# Shaping a helical minibinder against restriction endonuclease subunit S

## The starting design

The target was a bacterial restriction endonuclease subunit S, or possibly one domain of it.

Target sequence: MEALHGYPSYRPARVHWLGEIPDHWVEKRGKFFFREIDERSQTGEEELLSVSHTTGVTPRSQKNVTMFKAESYVGHKLARRNDIVINTMWAWMSALGVSRDVGIVSPAYGVYRPLNDTDFIPEYLDYLLRTPMLRYEYICRSTGIRSSRLRLYPDKFLDIAFPCPPREEQERMVAFLRAKDGQVRRLIRSKRRVAELASERLKLATYHAIKSPGASEFRLEVATTLVSLNRAGFAGG

Starting binder: SFLEIFKMELERMKDQIKDLLKDSKKISEKEREEQIHDAVDQMVEFLLSYLTLLSDNPEEAKSIKKIFIDTLKEI

The two are predicted to dock like this:
């Protein structure tokens, strides 16, 4: 907290819900910081990346990639280290982030690359992109033909006004945020391993329940897995 | 309220998933299956994030689980 106070002067942000930002901060539309990237895998053998609103961009799985020949993921979008990856259909949840890894993602995702490496520290940008402030921008700017098909398209993402502090201030904010995340992670870590196994079972059971709505056994599997989360201490006992 | 927000956002996810389940000529069956898996992952991560926040609130956690299961019935 103390690392973020004491700026000399402030001005209204261009986005109403941002309130005020320090006068010395740059505020520009995304197109002045980033460009859309559409590079495609020729082999499909690169690391598959997952995009989550809680963890951002992370490697998904290593086993299944080696079992599929090139044509399984041929044509998937390449993401380089420090690219922004956006699950366009789930951007309203902040299912997006800065990738720490080289890999591939669905062709339906957006991939964006900083125009230079001096505007944003990648870790700062990753925190910034999943803030509630920017989530409101994603919610408001996701568009489509029907309300059930809203996506965050490139022109809408690149039109968002992004605040860009001086690099030294980004460093201080990252240090503060990293410390807070470390405290939260230590609190949760003892439950993580069992919860991860139950999480994967829950995802599989949920997928089958959705694909086979008349087959109540899959909904029962979801309920059973949710009970097992209680034993892992995941939620309230 | 906390439960109302959860239910409202989960309802939006349900609508997106129902839309993905419709047969669409614009995307391949492989692409649709990938998007369904992806949507399930997002929906389950959303549930788990709420359950983590409710670790000290067993009645609210129970309500969240019930809302999730009931929502699956509507798909």
């Amino acid at each position: 907290m103390e690392a973020l106070h004491g700026y000399p002067s402030y001005r209204p942000a261009r986005v109403h819900w941002l309130g005020e930002i320090p006068d010395h901060w740059v505020e520009k539309r995304g197109k002045f910081f980033f460009r859309e990237i559409d590079e495609r895998s020729q082999t499909g053998e690169e690391e598959l990346l997952s995009v989550s609103h809680t963890t951002g961009v992370t490697p998904r799985s290593q086993k299944n990639v080696t079992m599929f020949k090139a044509e399984s993921y041929v044509g998937h979008k390449l993401a380089r280290r420090n690219d922004i990856v956006i699950n366009t259909m789930w951007a309203w949840m902040s299912a997006l982030g800065v990738s720490r890894d080289v890999g591939i993602v669905s062709p339906a995702y957006g991939v964006y690359r900083p125009l230079n490496d001096t505007d944003f520290i990648p870790e700062y940008l990753d925190y910034l992109l999943r803030t509630p402030m920017l989530r409101y921008e994603y919610i408001c700017r996701s568009t489509g033909i029907r309300s059930s098909r809203l996506r965050l398209y490139p022109d809408k993402f690149l039109d968002i006004a992004f605040p860009c502090p001086p690099r030294e201030e980004q460093e201080r904010m990252v240090a503060f945020l990293r410390a807070k995340d470390g405290q939260v992670r230590r609190l949760i870590r003892s439950k993580r391993r069992v919860a991860e196994l139950a999480s994967e079972r829950l995802k599989l059971a949920t997928y089958h329940a959705i694909k086979s709505p008349g087959a109540s056994e899959f909904r029962l599997e979801v309920a059973t897995t949710l009970v097992s989360l209680n034993r892992a201490g995941f939620a309230g006992g | 309220s906390f439960l109302e927000i959860f239910k409202m956002e989960l309802e939006r996810m349900k609508d997106q998933i129902k839309d993905l389940l419709k047969d669409s000529k614009k995307i391949s069956e492989k692409e649709r299956e990938e998007q369904i898996h992806d949507a399930v992952d997002q929906m389950v991560e959303f549930l788990l994030s709420y359950l983590t926040l409710l670790s000290d609130n067993p009645e609210e956690a129970k309500s969240i689980k019930k809302i999730f299961i009931d929502t699956l019935k509507e798909i």

The binder had 75 residues and three helices. Helix 1 lay against the target's Met89, Trp90 and Trp92. Helix 2 ran through the middle of the interface, between target loops and the target helix bearing Lys203, Thr206 and Tyr207. Helix 3 met the target's Val222 and Leu226.

All structures and binding effects described here came from computation, not experiment. Each mutant was built on the best design so far, called the template.

## K30Q

The K30Q mutant was predicted to bind the target more tightly than the starting design. Gln30, in binder helix 2, kept the lysine's hydrogen bond to the backbone of target Ser72 and added contact with target Phe68 and Ala70. The shorter, neutral side chain probably fitted this loop more closely. The mutant became the template.

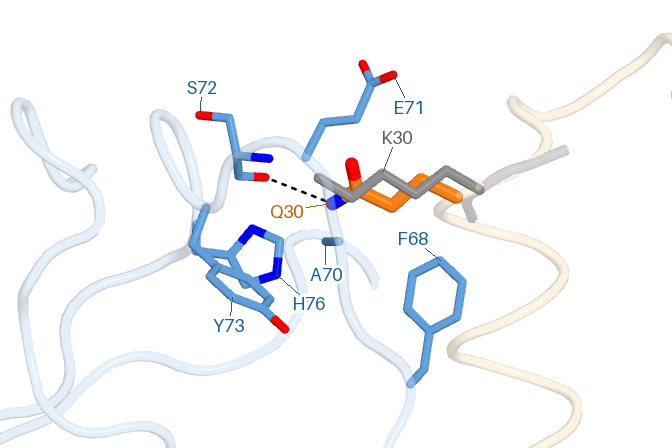
K30Q, with the old side chain gray, the new one orange, and target residues including Phe68, Ala70 and Ser72 blue. In every panel, a dashed line is a polar contact in that particular model; the text goes by what most predictions agree on, which may be fewer bonds.

## E9I/Q16I/H37Q

Of the template and E9I/Q16I/H37Q, the better predicted binder was the mutant. In helix 1, Ile9 and Ile16 gave up polar bonds, including a salt bridge to target Arg135, and both lay against target Trp92. Ile16 also touched target Trp90, and such aromatic surfaces plausibly suit nonpolar partners. Gln37 met target Met67 and hydrogen-bonded to the backbone of target Phe68. All three mutations were carried forward, their individual contributions unknown.

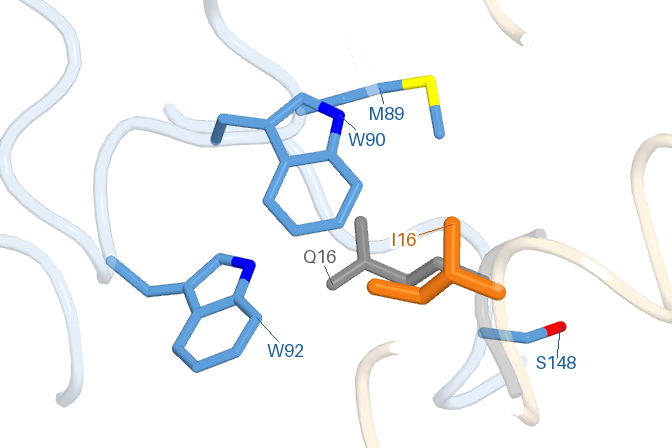
Q16I beside target Met89, Trp90, Trp92 and Ser148.

## Q42F

Under Q42F, predicted affinity fell. Gln42, in helix 2, had hydrogen-bonded to target His53 and the backbone of target Val51. Phenylalanine touched target Val51, Ser52, Trp90 and Ala95 but could form neither bond. The added nonpolar contact apparently failed to pay for that loss, and Gln42 stayed.

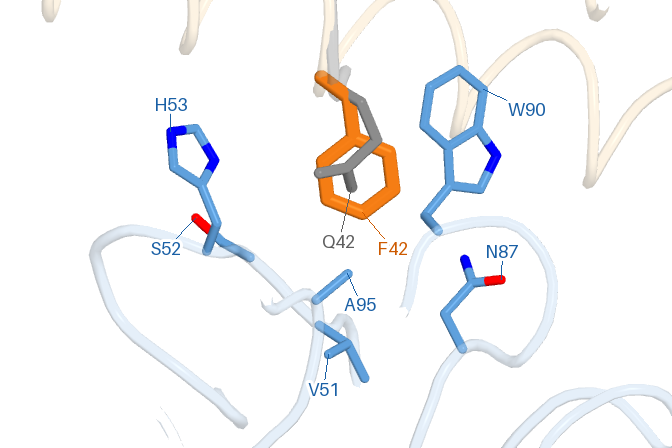
Q42F among target Val51, Ser52, His53 and Trp90.

## A61Q

The A61Q mutant was predicted to bind about as tightly as the template. Gln61, in helix 3, kept alanine's contact with target Ala235 and added a hydrogen bond to the backbone of target Phe234. A bond near the target's chain end may do little more than replace one to water. The mutation was not kept.

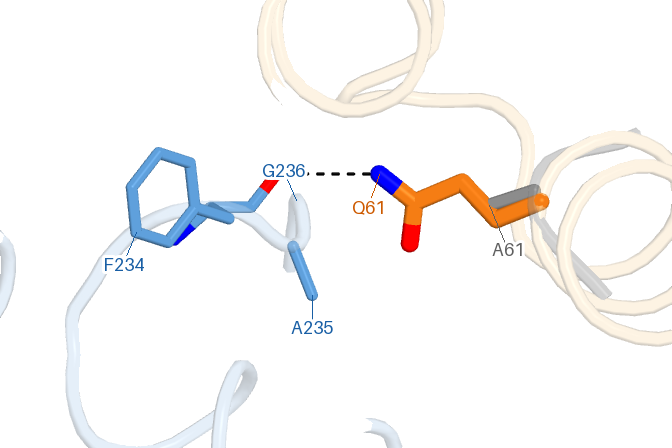
A61Q near target Phe234, Ala235 and Gly236.

## T52L

Between the template and T52L, neither was the better predicted binder. Thr52, late in helix 2, had only grazed target Phe234, whereas leucine rested against it. This extra contact brought no evident benefit, and the template was unchanged.

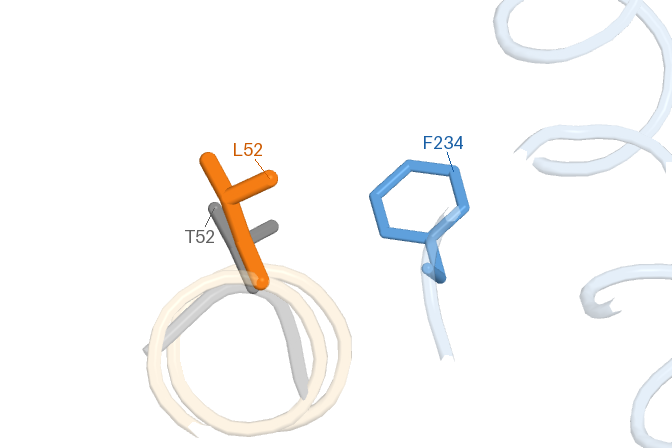
T52L next to target Phe234.

## D41E

With D41E, computed affinity hardly moved. Asp41, in helix 2, had formed a salt bridge with target Lys203. The longer glutamate paired with target Arg60 instead and touched target Met67. One ion pair seemed as good as the other, and Asp41 remained.

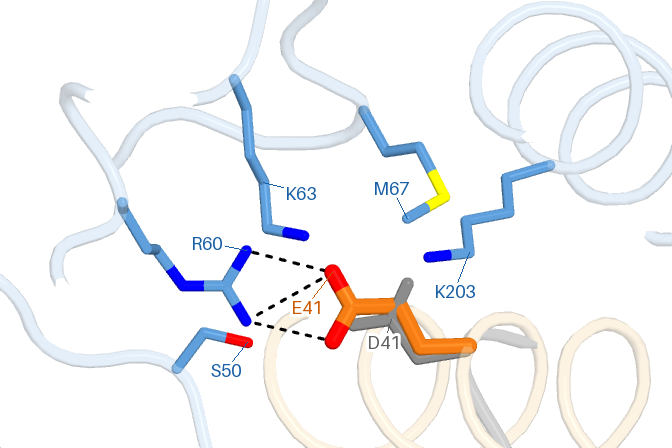
D41E with target Arg60, Met67 and Lys203.

## E33V/V40Y/V44P

The E33V/V40Y/V44P mutant was predicted to bind far less tightly than the template. Val33 lost glutamate's hydrogen bond to target Tyr207 and salt bridge to target Lys211. Binder Val40 and Val44 had fitted against target Lys203 and Thr206. Tyrosine may have crowded that space, while proline tends to disrupt a helix. The binder shifted on the target, and the mutant was discarded.

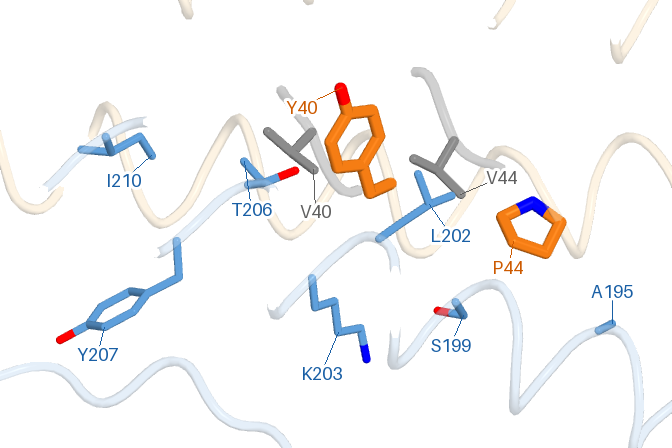
V40Y and V44P facing target Leu202, Lys203, Thr206 and Tyr207.

## E33L/Q35K/A39T/I75S

Against E33L/Q35K/A39T/I75S, the template was by far the better predicted binder. Leu33 lost the polar links to target Tyr207 and Lys211. Lys35 gave up a hydrogen bond to target Arg149 and placed a positive charge near target Arg151, probably causing repulsion. Thr39 and Ser75 still touched target Trp90 and Ile210, respectively. None was retained.

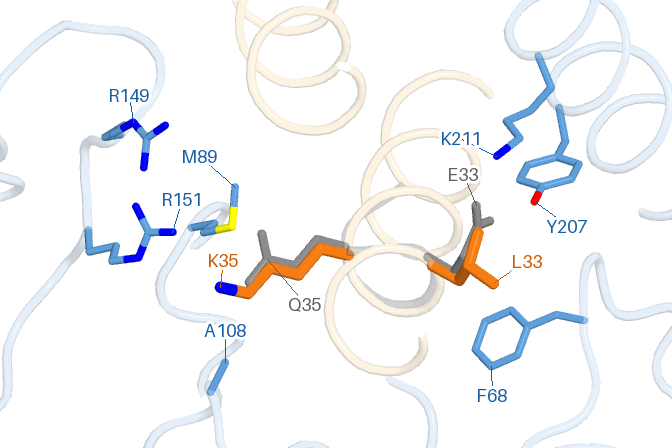
E33L and Q35K with target Arg149, Arg151, Tyr207 and Lys211.

## Q30L/E34Q/L47V/S55N

Under Q30L/E34Q/L47V/S55N, predicted affinity declined. Leu30 could not hydrogen-bond to target Ser72, and Gln34 kept its bond to target His76 but left target Phe68. Val47 lost what little target contact leucine had made, while Asn55 met target Ala235. Several small losses may have added up, and the template stood.

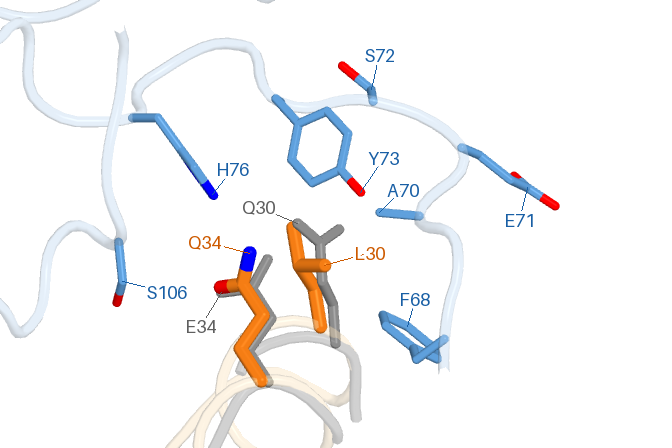
Q30L and E34Q near target Phe68, Ala70, Ser72 and His76.

## L21K/I36L/K73L

The L21K/I36L/K73L mutant was expected to bind about as tightly as the template. Lys21 exchanged nonpolar contact with target Ile210 for a hydrogen bond to its backbone. Leu36 drew back from target Tyr207, and Leu73 still touched target Arg219. These exchanges appeared tolerable but were not adopted.

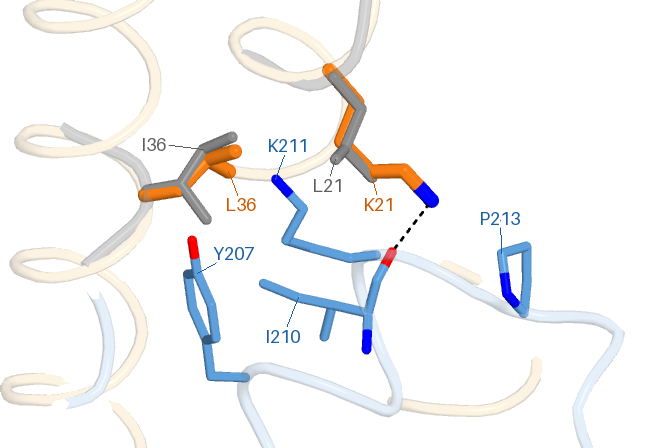
L21K and I36L around target Tyr207 and Ile210.

## Q35E/E45D/T52L/K65V

Of the template and Q35E/E45D/T52L/K65V, the mutant was the better predicted binder. Glu35 formed salt bridges with target Arg149 and Arg151. Asp45 kept the salt bridge to target Lys203 and added a hydrogen bond to target Ser52. Leu52 touched target Lys191 and Phe234, while Val65 lost lysine's hydrogen bonds but stayed against target Leu226.

T52L alone had been neutral, so the gain probably involved the other mutations, though none was isolated. All four entered the template.

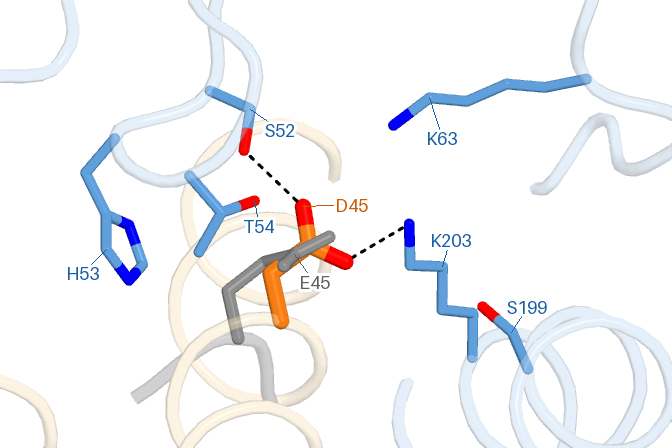
E45D with target Ser52, Thr54 and Lys203.

## E33N/E35L/L47A/N57M

With E33N/E35L/L47A/N57M, computed affinity dropped. Asn33 was apparently too short to reach target Tyr207 and Lys211. Leu35 traded both arginine salt bridges for contact with target Met89, and Ala47 no longer reached target Leu226. Binder position 57 had no stable partner before or after. The losses could not be ranked, and the mutant was set aside.

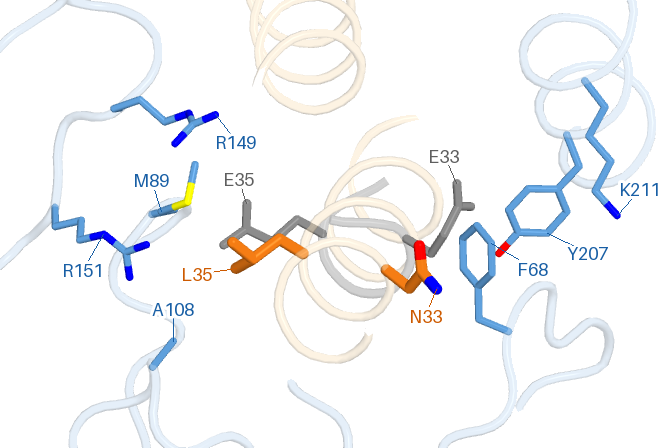
E35L and E33N with target Met89, Arg149, Arg151, Tyr207 and Lys211.

## R12K/K26E/E35M

The R12K/K26E/E35M mutant was predicted to bind roughly as tightly as the template. Lys12 lay against target Trp92 as arginine had, and binder loop position 26 remained peripheral. Met35 gave up both salt bridges and touched target Met89. Those bridges therefore seemed dispensable here, and the contacts did not explain why methionine's mutant fared better than leucine's. The template was retained.

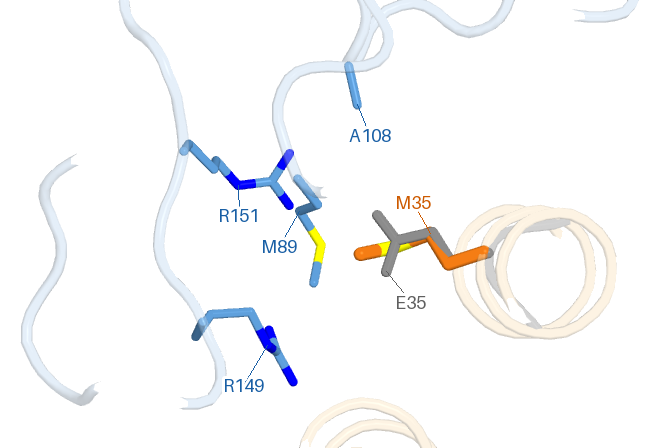
E35M beside target Met89, Arg149 and Arg151.

## I9M/Q37I/S49Q/L72W

Compared with I9M/Q37I/S49Q/L72W, the template was much the better predicted binder. Met9 kept isoleucine's partners, Ile37 added target Phe68 and Tyr207, and Gln49 reached target Thr54. In helix 3, Trp72 stayed on target Ile210 but exchanged target Arg219 and Val222 for Thr206, Ala209 and Phe218. Binder Val40 and Val44 each lost a contact, hinting that the bulky ring disturbed the fit, although the contacts did not establish a cause. None was kept.

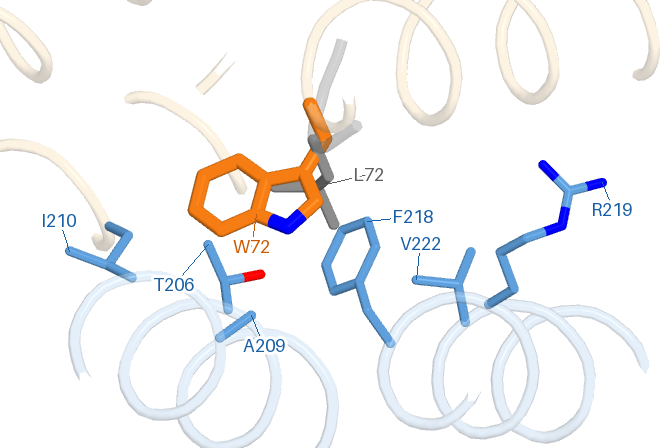
L72W among target Thr206, Ile210, Phe218 and Val222.

## D41S

Under D41S, predicted affinity was essentially unchanged. In this template, Asp41 had formed salt bridges with both target Arg60 and Lys203, whereas serine merely touched Lys203. Together with D41E, this suggested that ion pairs at this position contributed little overall. Asp41 stayed.

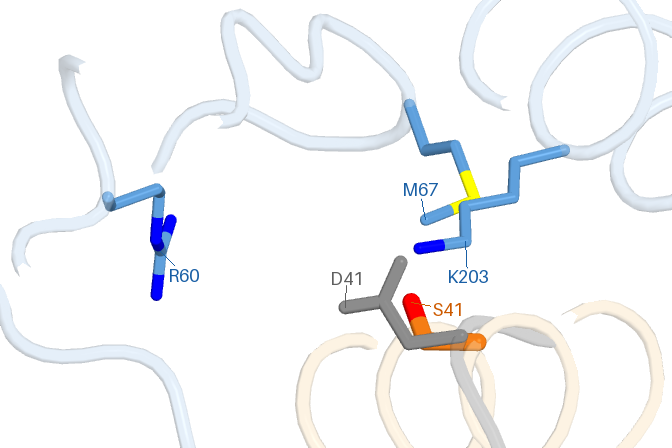
D41S near target Arg60, Met67 and Lys203.

## Q42L/L51K/D56S/I69F

The Q42L/L51K/D56S/I69F mutant was predicted to bind less tightly than the template. Leu42 lost the hydrogen bonds to target Val51 and His53, echoing Q42F. Lys51 left target Phe234, and Ser56 lost a salt bridge to target Lys191. Phe69 kept isoleucine's contacts with target Val222 and Ala223. Any of the losses could have contributed, and the mutant was dropped.

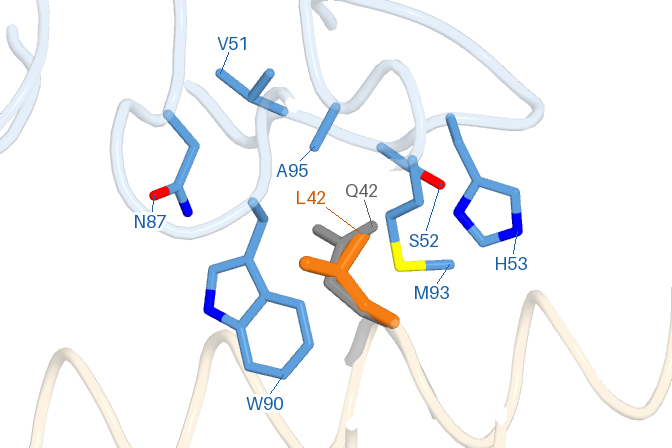
Q42L among target Val51, His53, Trp90 and Ala95.

## E35Y/Q42N/L51E/F68L

Of the template and E35Y/Q42N/L51E/F68L, the better predicted binder was the template, by a wide margin. Tyr35 replaced its salt bridges with contact to target Met89. Asn42, an amide one carbon shorter than glutamine, made none of the bonds to target Val51 and His53. Binder Glu51 and Leu68 lost target Phe234 and Val222, respectively. The binder shifted, loosening helix 1 from target Trp92, perhaps because several supports went at once. None was adopted.

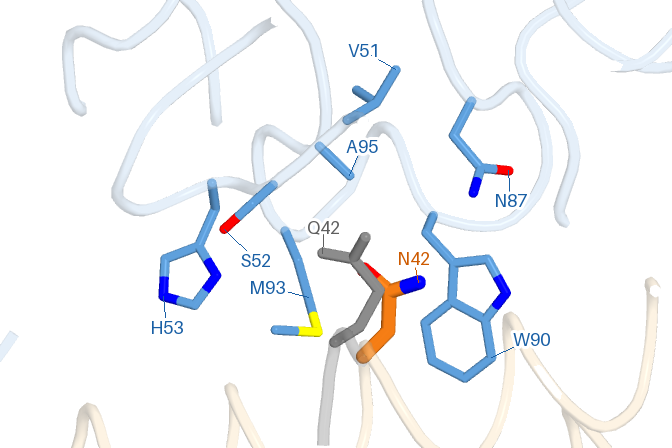
Q42N with target Val51, His53, Trp90 and Met93.

## Q30I/E33Q/L52I

With Q30I/E33Q/L52I, computed affinity stayed about level. Ile30 kept contact with target Phe68 and Ala70 without the bond to target Ser72, suggesting that this bond was not essential. Gln33 hydrogen-bonded to target Tyr207 and Lys211, so reach and polarity may have mattered more than charge. Ile52 moved to target Ile188, Arg192 and Ala195. The template was unchanged.

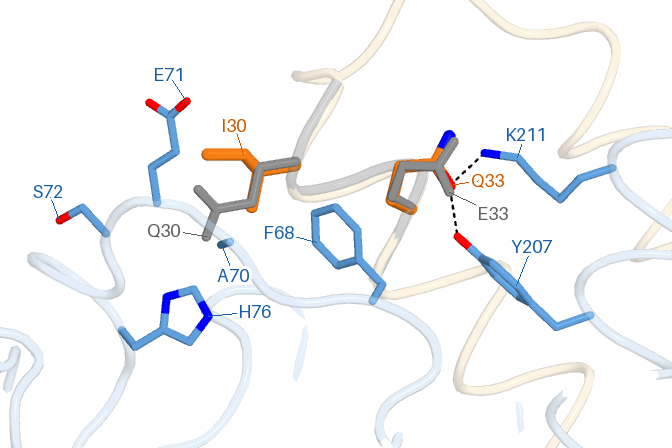
Q30I and E33Q with target Phe68, Ala70, Tyr207 and Lys211.

## The final design

The best design overall was E9I/Q16I/K30Q/Q35E/H37Q/E45D/T52L/K65V. It was predicted to bind far better than the starting design, with a confidently modelled interface.

Final binder: SFLEIFKMILERMKDIIKDLLKDSKKISEQEREEEIQDAVDQMVDFLLSYLLLLSDNPEEAKSIVKIFIDTLKEI

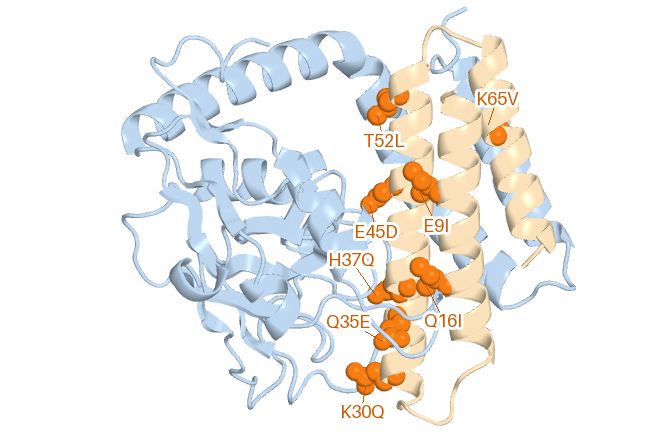
The final complex, with the target pale blue, the binder pale orange and the side chains that differ from the start as orange spheres.

## What this target wanted from a binder

The predictions favored a helix 2 with polar side chains of the right length. Gln42 had the most direct support, bonding to the target's Val51 and His53 where phenylalanine, leucine and asparagine did not. Binder position 33 appeared to need glutamate or glutamine to reach target Tyr207 and Lys211. At binder position 30, glutamine was preferred to lysine against target Phe68 and Ala70.

Around these, the predictions favored nonpolar binder side chains, though the evidence came from combined mutations. Ile9 and Ile16 covered the target's tryptophans, and Val40 and Val44 fitted its helix at Thr206. Binder Leu51 met target Phe234, while binder Phe68 and Leu72 met target Val222. Acidic Glu35 and Asp45 suited the target's nearby positive charges, but methionine was tolerated at binder position 35, and positions 41, 52 and 61 were forgiving.

The changes to avoid, as modelled, were loss of the Gln42 hydrogen bonds and, less certainly, proline within helix 2, bulky rings at binder positions 40 and 72, and charge at position 51 or a positive charge at 35. Extra contacts alone did not reliably improve predicted binding.